The target is a general odorant-binding protein 99a-like from the Bactrocera tyroni species complex. Its site is largely helical and rich in charged residues, with flanking loops and a contribution from the C-terminal tail. The binder is an antibody Fv, with its heavy chain (HC) and light chain (LC) each numbered sequentially. All structures and binding effects described here are computed, not measured.

Target sequence: MKLFIVILAVVALTYAEDEWMPKNVAELEVIVQECLKDFPLTKDQLQTFSSFEYPDEEPIRKYMLCTAKRVGFFTEHEGYHIDRVAKQCNVDLDEAEIVAVAEGCVDKNVEGSSADVWAYRIHKCVMASKLGERVKTYIQNFKEEANKL

Starting Fv: VH: DVQLQESGPSLVKPSQTLSLTCSVTGDSIARGAWSWIRKFPGNRLEYMGYVIFNGNSFYNPSLKSRISITRDTSKNQYYLDLNSVTTEDTATYYCANLNPDYWGQGTLVTVSA VL: DIVLTQSPATLSVTPGNSVSLSCRASQSVDFYVHWYQQKSHESPRLLIKYADTLESGIPSRFRGRGRGTRFRLSINSVETEDFGMYFCQQSFGRLMTFGGGTKLEIK

Computed backbone of the complex, before any changes:
């Protein structure tokens, strides 16, 4: 009885979850604006993003966590989904290269850092990798597309 | 659970402004983006534009600044204004979310003298 | 503007046969193509999202494929409930656009 109930609950929860899909330009614009409303940044802080510097400051980390969660790159249960970063940015790396980045940036949060600190560590690692160069290109193209209209 | 409902006139004279309201229930328009789409006679669909929660809007260039999409978060409603209409603006008008995957039932608006 | 061209404009099929509908984009839209069905007097219904992902509740006889500029919607063993209009839509650009539609009708 108890085991059967637990099995049914787990199956129901798994079946109800939608598959993650990458966000388009309009969706990303909305996410950015929502996160800036909830976690405001100064003009100087935003300007560090133009050079992909991302200083280790609580307001910056919390904003970055907001966007990572809303895009679907990070959850507090699973950590960072580096495969989703690759899919979102439509990178020209093969599966083995993506796995290598993920293995090089594995972080199980064994010390129990807050989610913003944990996500920040993985972000910095990814940005220093082969995947990081593709992410920078994607962000630049997103800015250009968002400004056209 | 999310429901969108169009309301407004079914008949508008040429050169007037077509004004429609979308009432949203089951979700808040204080987040996300909310769109208008129309279907012409002959089954052609046209994405007209959207407004995001902060009032910023994006419009289809083909509407040549005749369009305004606005919102009132206190009423959980958003609006379409289409200026200087002609008979070519006769269509079924749908409100919808951004992508869209939630559609209103649609309202036929006829533009004729 | 990103133009989506659907072909054929009308496709006549006997129930039980399979069909394939074409959608071509004027520029690359990557995988940002979605397919809708619209029956008479109804709002459009999302079938396939992101080129190949079946929307929840849609029968598995619908299948999408493609990337870049060329996309297809396949319907295996067409059923009488499948007749109606089919539209592709791109969401790659900030201006989202629809194809002109394919009418699927009984032969």
């Amino acid at each position: 009885m108890k085991l059967f109930i637990v099995i049914l609950a787990v199956v129901a929860l798994t079946y109800a979850e939608d598959e993650w899909m990458p966000k388009n330009v309009a969706e990303l614009e909305v996410i950015v604006q929502e996160c800036l409303k909830d976690f405001p940044l100064t003009k100087d802080q935003l300007q560090t993003f133009s050079s992909f510097e991302y200083p280790d400051e609580e307001p910056i980390r919390k904003y970055m966590l907001c966007t990572a969660k809303r895009v679907g790159f990070f959850t507090e249960h699973e950590g960072y989904h580096i495969d989703r970063v690759a899919k979102q940015c439509n990178v020209d790396l093969d599966e083995a290269e993506i796995v290598a980045v993920a293995e090089g940036c594995v972080d199980k949060n064994v010390e129990g850092s807050s989610a913003d600190v944990w996500a920040y560590r993985i972000h910095k690692c990814v940005m220093a990798s082969k995947l990081g160069e593709r992410v920078k290109t994607y962000i630049q193209n997103f800015k250009e597309e968002a400004n056209k209209l | 659970d999310v429901q969108l409902q169009e309301s407004g006139p079914s008949l508008v004279k040429p050169s007037q402004t077509l004004s429609l309201t979308c009432s949203v229930t089951g979700d808040s328009i204080a987040r996300g983006a909310w769109s208008w789409i129309r279907k012409f006679p002959g089954n052609r669909l046209e994405y007209m534009g959207y407004v995001i929660f902060n009032g910023n809007s994006f419009y289809n260039p083909s509407l040549k600044s005749r369009i305004s999409i606005t919102r009132d978060t206190s009423k959980n409603q958003y609006y379409l204004d289409l200026n200087s209409v002609t008979t070519e603006d006769t269509a079924t008008y749908y409100c919808a979310n951004l992508n869209p995957d939630y559609w209103g039932q649609g309202t036929l608006v006829t533009v004729s003298a | 503007d990103i133009v989506l061209t659907q072909s054929p404009a009308t496709l006549s099929v006997t129930p039980g046969n399979s069909v394939s509908l074409s959608c071509r984009a004027s520029q690359s839209v990557d995988f940002y193509v979605h397919w809708y069905q619209q029956k008479s007097h109804e709002s459009p219904r999302l079938l396939i999202k992101y080129a190949d992902t079946l929307e929840s509740g849609i029968p598995s006889r619908f299948r999408g494929r493609g990337r870049g500029t060329r996309f297809r919607l396949s319907i295996n063993s067409v059923e009488t409930e499948d007749f109606g209009m089919y539209f592709c839509q791109q969401s790659f650009g900030r201006l989202m656009t629809f194809g002109g539609g394919t009418k699927l009708e009984i032969k």

Binder residues carry the prefix HC or LC; unprefixed residues belong to the target. Initially, the HC lies along the helix from Ala26 to Asp38, while the LC meets the loop from Met21 to Asn24, and both reach the tail. Each variant is compared with the baseline, the best design up to that point.

Variant LC Tyr32Thr/Ser91Tyr leads to a large predicted loss of affinity. In CDR-L1, LC Tyr32 hydrogen-bonds to the Lys23 backbone and rests against Asn24, whereas the shorter threonine makes no lasting contact. In CDR-L3, LC Ser91 hydrogen-bonds to Asn24 through backbone and side chain, whereas tyrosine merely leans on it. Neighbouring contacts with Pro22 and Glu27 also fall away, though neither substitution can be blamed individually.

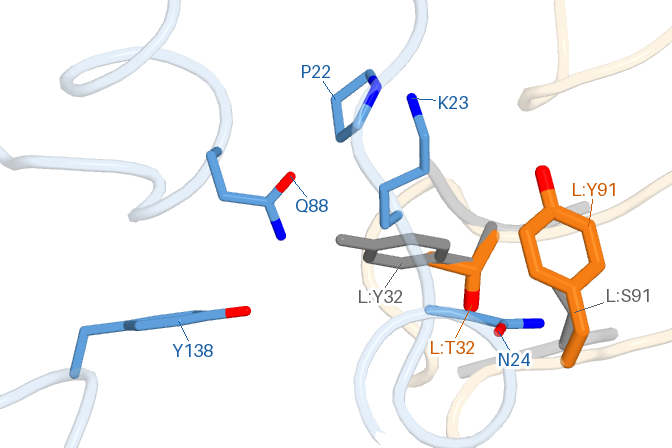
LC Tyr32Thr/Ser91Tyr near Pro22, Lys23 and Asn24, with old side chains gray, new ones orange and target residues blue. In every panel, a dashed line is a polar contact in that particular model; a bond that most other predictions lack is treated as absent in the text.

After HC Asn99Asp, the binder is expected to show far lower affinity than the baseline. HC Asn99, in CDR-H3, hydrogen-bonds to Asn24 and Glu27, and the variant has no reliable bound structure. Aspartate keeps the shape but replaces a hydrogen-bond donor with a negative charge, which Glu27 probably repels.

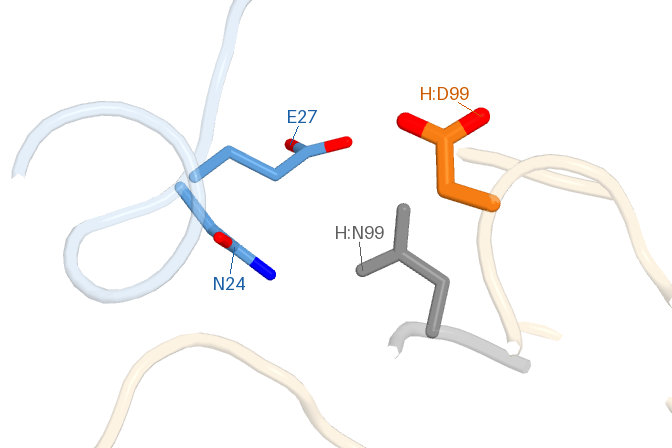
HC Asn99Asp, laid onto the baseline pose, with Asn24 and Glu27.

For HC Leu98Asp, the predicted outcome is a large loss of affinity. This CDR-H3 leucine covers Ala26 and Glu27; with aspartate, the binder cannot be placed confidently. A carboxylate is presumably a poor partner for both a methyl group and another acid.

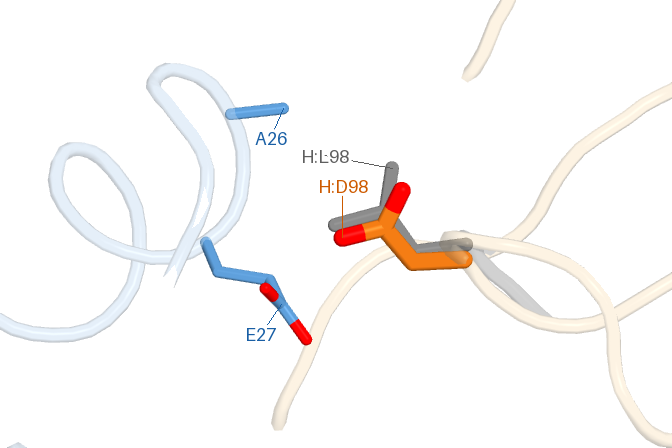
HC Leu98Asp, laid onto the baseline pose, with Ala26 and Glu27.

With LC Ser91Gly, predicted binding goes down sharply. Glycine removes the hydroxyl that engages Asn24 and loosens the backbone, and no dependable pose emerges. Together with the tyrosine variant, this suggests that the position suits a small polar side chain.

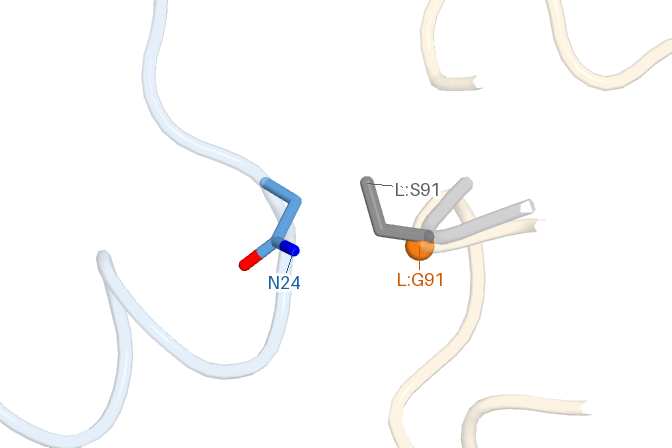
LC Ser91Gly with Asn24.

As far as modelled binding goes, LC Phe31Glu/Arg94Lys is strongly detrimental. LC Phe31, in CDR-L1, lies against Pro22. LC Arg94, in CDR-L3, forms a salt bridge with Glu29, bonds to the Ala146 backbone and touches Leu149. The variant's pose is uncertain. Glutamate gives up a ring suited to proline, and lysine keeps the charge without the branched guanidinium; either could matter.

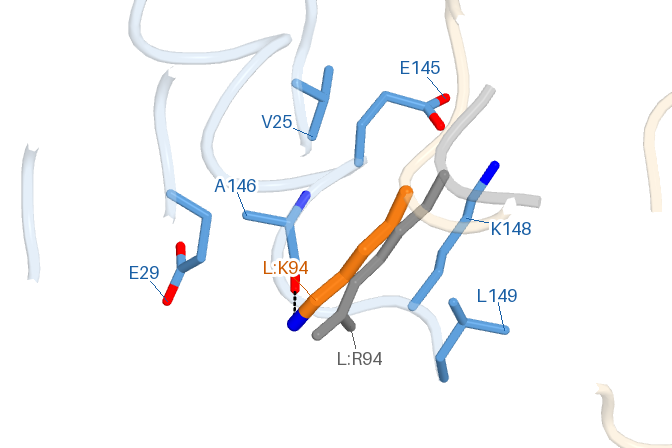
LC Arg94Lys with Glu29, Ala146 and Leu149.

Variant HC Tyr50Phe/LC Tyr50Asn gives much lower predicted affinity. The CDR-H2 tyrosine contacts Ala26, while the CDR-L2 tyrosine covers Met21 and hydrogen-bonds to the Pro22 backbone. No convincing complex is obtained. Losing the LC ring seems the more drastic change, but the HC hydroxyl disappears with it, so the cause is unresolved.

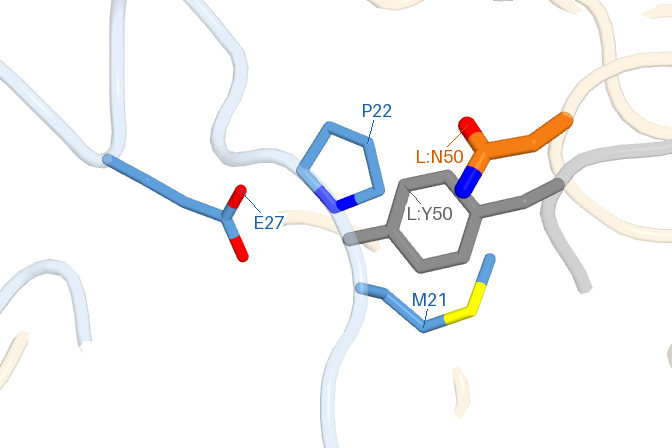
LC Tyr50Asn with Met21, Pro22 and Glu27.

After HC Gly32Leu/Phe58Val, the binder is predicted to be roughly level with the baseline, which is retained. HC residue 32, in CDR-H1, binds Glu34 through its backbone, an interaction that leucine preserves. In CDR-H2, valine only grazes Leu149, where phenylalanine sits firmly. HC Phe53 gains contact with Val30, perhaps offsetting packing lost at Ala26 and Glu27.

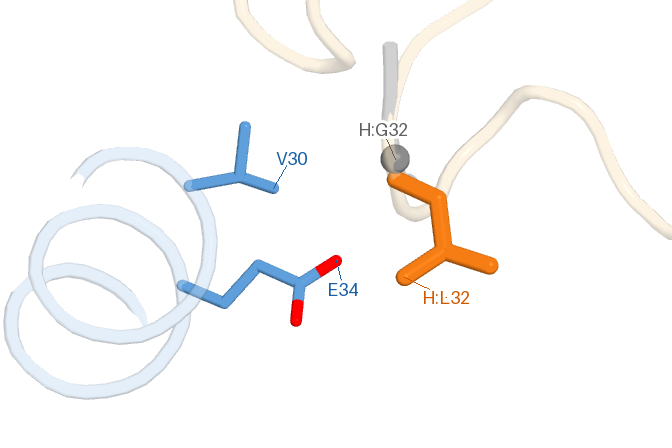
HC Gly32Leu with Val30 and Glu34.

For HC Ile52Leu/Phe53Pro, the predicted outcome is a gain of affinity. In CDR-H2, isoleucine rests on Val30 and Gln33, while its leucine replacement only brushes these and Glu29. Proline trades the phenylalanine's reach to Lys37 for Val30, keeping Gln33 and Glu34. HC Asn54 now settles against Gln33 and forms a backbone hydrogen bond to it. The pair may seat the loop better on the helix, and both substitutions enter the baseline.

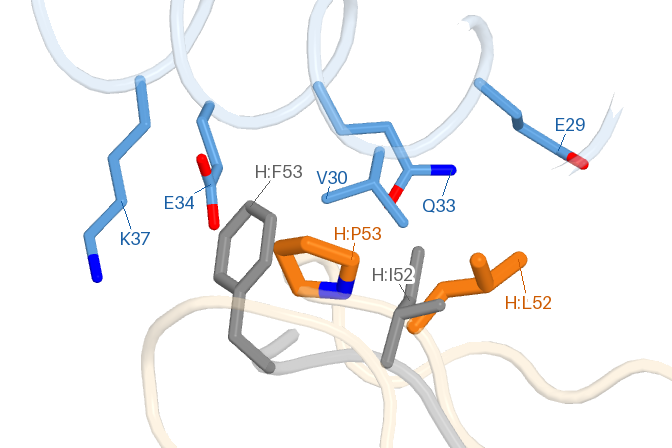
HC Ile52Leu/Phe53Pro with Val30, Gln33, Glu34 and Lys37.

With LC Arg94Gly, predicted binding stays about the same, and arginine is kept. The Glu29 salt bridge and Ala146 hydrogen bond give way to a glancing contact with Leu149. The contacts do not explain this tolerance, but it casts suspicion on LC Phe31Glu in the earlier pair.

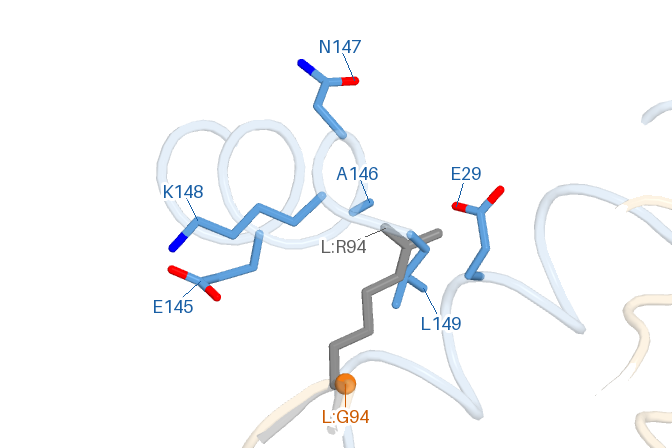
LC Arg94Gly with Glu29, Ala146 and Leu149.

In terms of predicted binding, HC Arg31Asn is detrimental. This CDR-H1 arginine forms salt bridges with Glu34 and Asp38, although it lies near the like charge of Arg70. Asparagine offers a hydrogen bond to Lys37 instead, apparently too little to replace the pairing with the acidic patch.

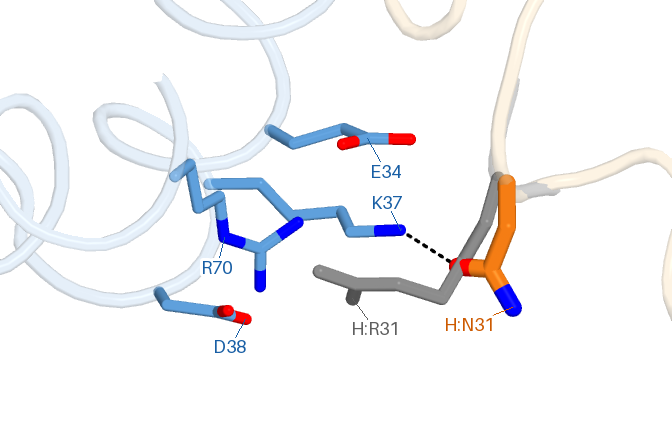
HC Arg31Asn with Glu34, Lys37, Asp38 and Arg70.

Variant HC Leu52Met yields approximate parity in predicted affinity, so leucine stays. Methionine exchanges light contacts along the helix for firmer packing on Gln33, and LC Arg94 closes on Glu29. The position appears to accept differently shaped hydrophobic side chains.

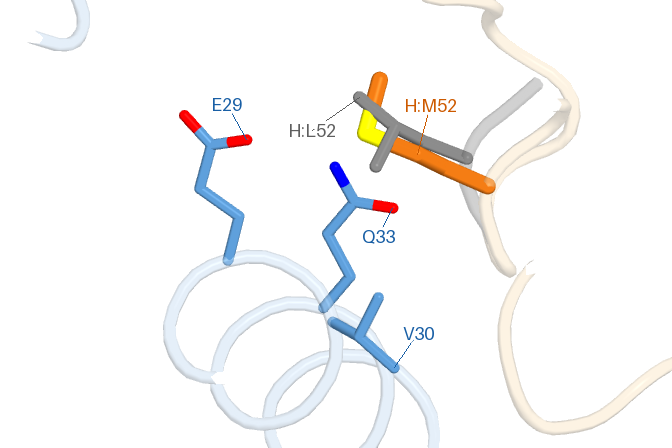
HC Leu52Met with Glu29, Val30 and Gln33.

After HC Pro53Tyr/Phe58Asp, the binder is expected to fall far below the baseline in affinity. Proline's fit against Val30, Gln33 and Glu34 and phenylalanine's contact with Leu149 give way to an unresolved pose. The starting design accommodates an aromatic ring at HC position 53, so a charge beside the nonpolar Leu149 is a plausible, unproven, cause.

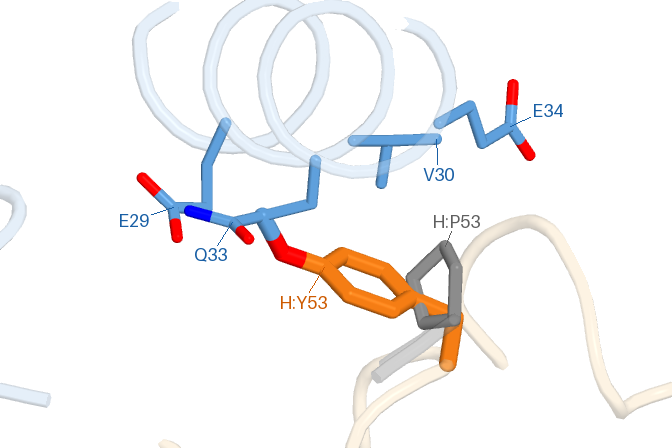
HC Pro53Tyr with Val30, Gln33 and Glu34.

For HC Pro53Val/Leu98Val, the predicted outcome is a steep loss of affinity. Both original residues lie against the helix, and the variant has no trustworthy placement. Valine stays nonpolar, but may lack proline's backbone constraint at one position or leucine's reach to Ala26 and Glu27 at the other.

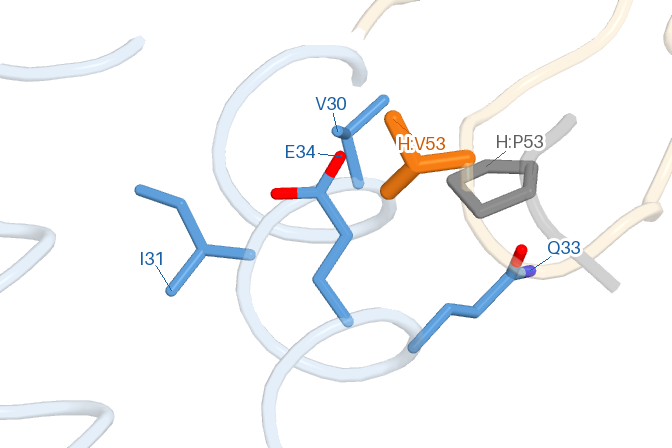
HC Pro53Val, laid onto the baseline pose, with Val30, Gln33 and Glu34.

With HC Arg31Lys/Leu52Gly, predicted binding drops greatly. The binder shifts: lysine lies on Glu27 instead of bridging Glu34 and Asp38, glycine scarcely reaches Glu34, and the backbone bond from HC Asn54 to Gln33 disappears. Keeping the positive charge does not hold the pose, at least when the leucine side chain is also removed.

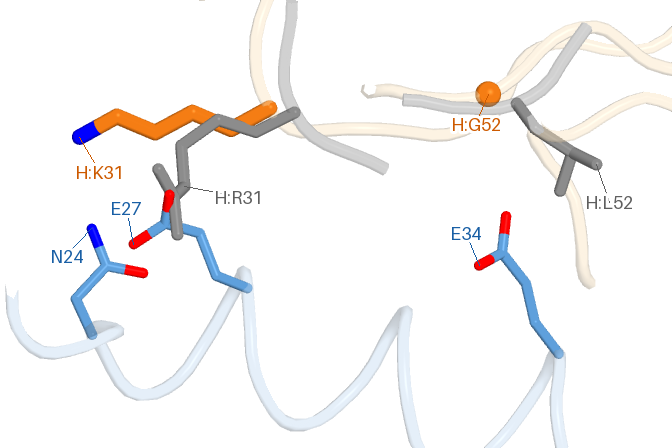
HC Arg31Lys/Leu52Gly, the old binder laid onto the new pose, with Asn24, Glu27 and Glu34.

As far as modelled binding goes, HC Asn54Leu is beneficial. This CDR-H2 residue keeps its backbone bond and packing with Gln33, and now also lies against Lys37, whose long aliphatic stem probably suits leucine. New hydrogen bonds join HC Asn56 to Gln33 and the HC Ala30 backbone to Lys37, although framework HC Arg71 comes near the lysine's like charge. The substitution joins the baseline.

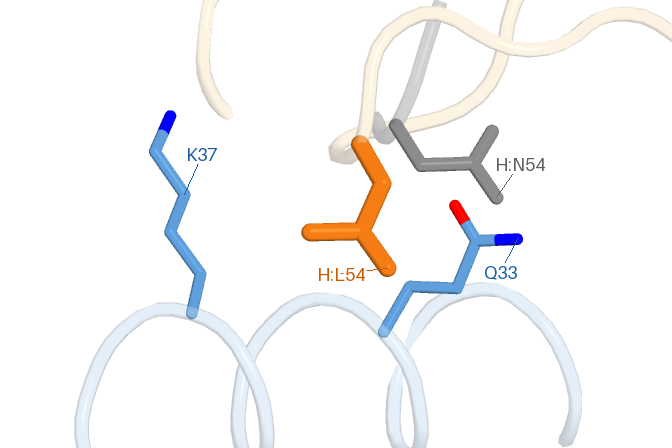
HC Asn54Leu with Gln33 and Lys37.

Variant HC Gly32Phe/Leu98Tyr results in a large predicted loss of affinity. Aromatic rings replace the glycine bonded to Glu34 and the leucine covering Ala26 and Glu27, leaving the binding mode undetermined. Crowding is a likely reason, though leucine is tolerated at HC position 32 and neither ring is tested alone.

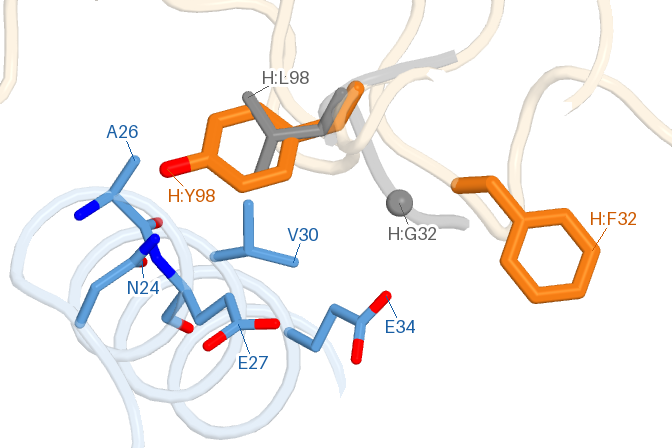
HC Gly32Phe/Leu98Tyr, laid onto the baseline pose, with Ala26, Glu27 and Glu34.

The best design overall carries HC Ile52Leu/Phe53Pro/Asn54Leu. Its interface is modelled with confidence, and its predicted binding is far better than that of the starting Fv.

Final Fv: VH: DVQLQESGPSLVKPSQTLSLTCSVTGDSIARGAWSWIRKFPGNRLEYMGYVLPLGNSFYNPSLKSRISITRDTSKNQYYLDLNSVTTEDTATYYCANLNPDYWGQGTLVTVSA VL: DIVLTQSPATLSVTPGNSVSLSCRASQSVDFYVHWYQQKSHESPRLLIKYADTLESGIPSRFRGRGRGTRFRLSINSVETEDFGMYFCQQSFGRLMTFGGGTKLEIK

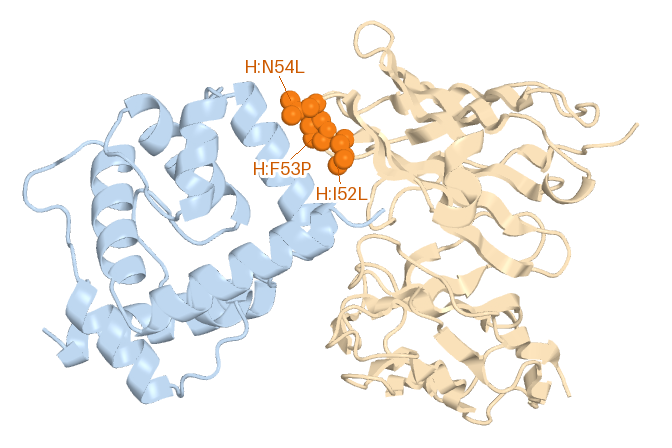
The final complex, with the target pale blue, the binder pale orange and the changed side chains as orange spheres.

Against this target, the predictions favor a nonpolar CDR-H2 surface along Val30, Gln33 and Lys37: leucine or methionine at HC 52, proline at HC 53 and leucine at HC 54. They also favor arginine at HC 31 for Glu34 and Asp38, leucine at HC 98 over Ala26, a neutral amide at HC 99 for Glu27, and serine at LC 91 for Asn24. The aromatics at LC 31, 32 and 50 appear worth keeping against the Met21 to Asn24 loop, although each is changed only in combination. LC 94 and the tail contacts seem more forgiving. The clearest things to avoid are acidic side chains facing Glu27, removal of the hydroxyl beside Asn24, and loss of the charge pairing with Glu34 and Asp38.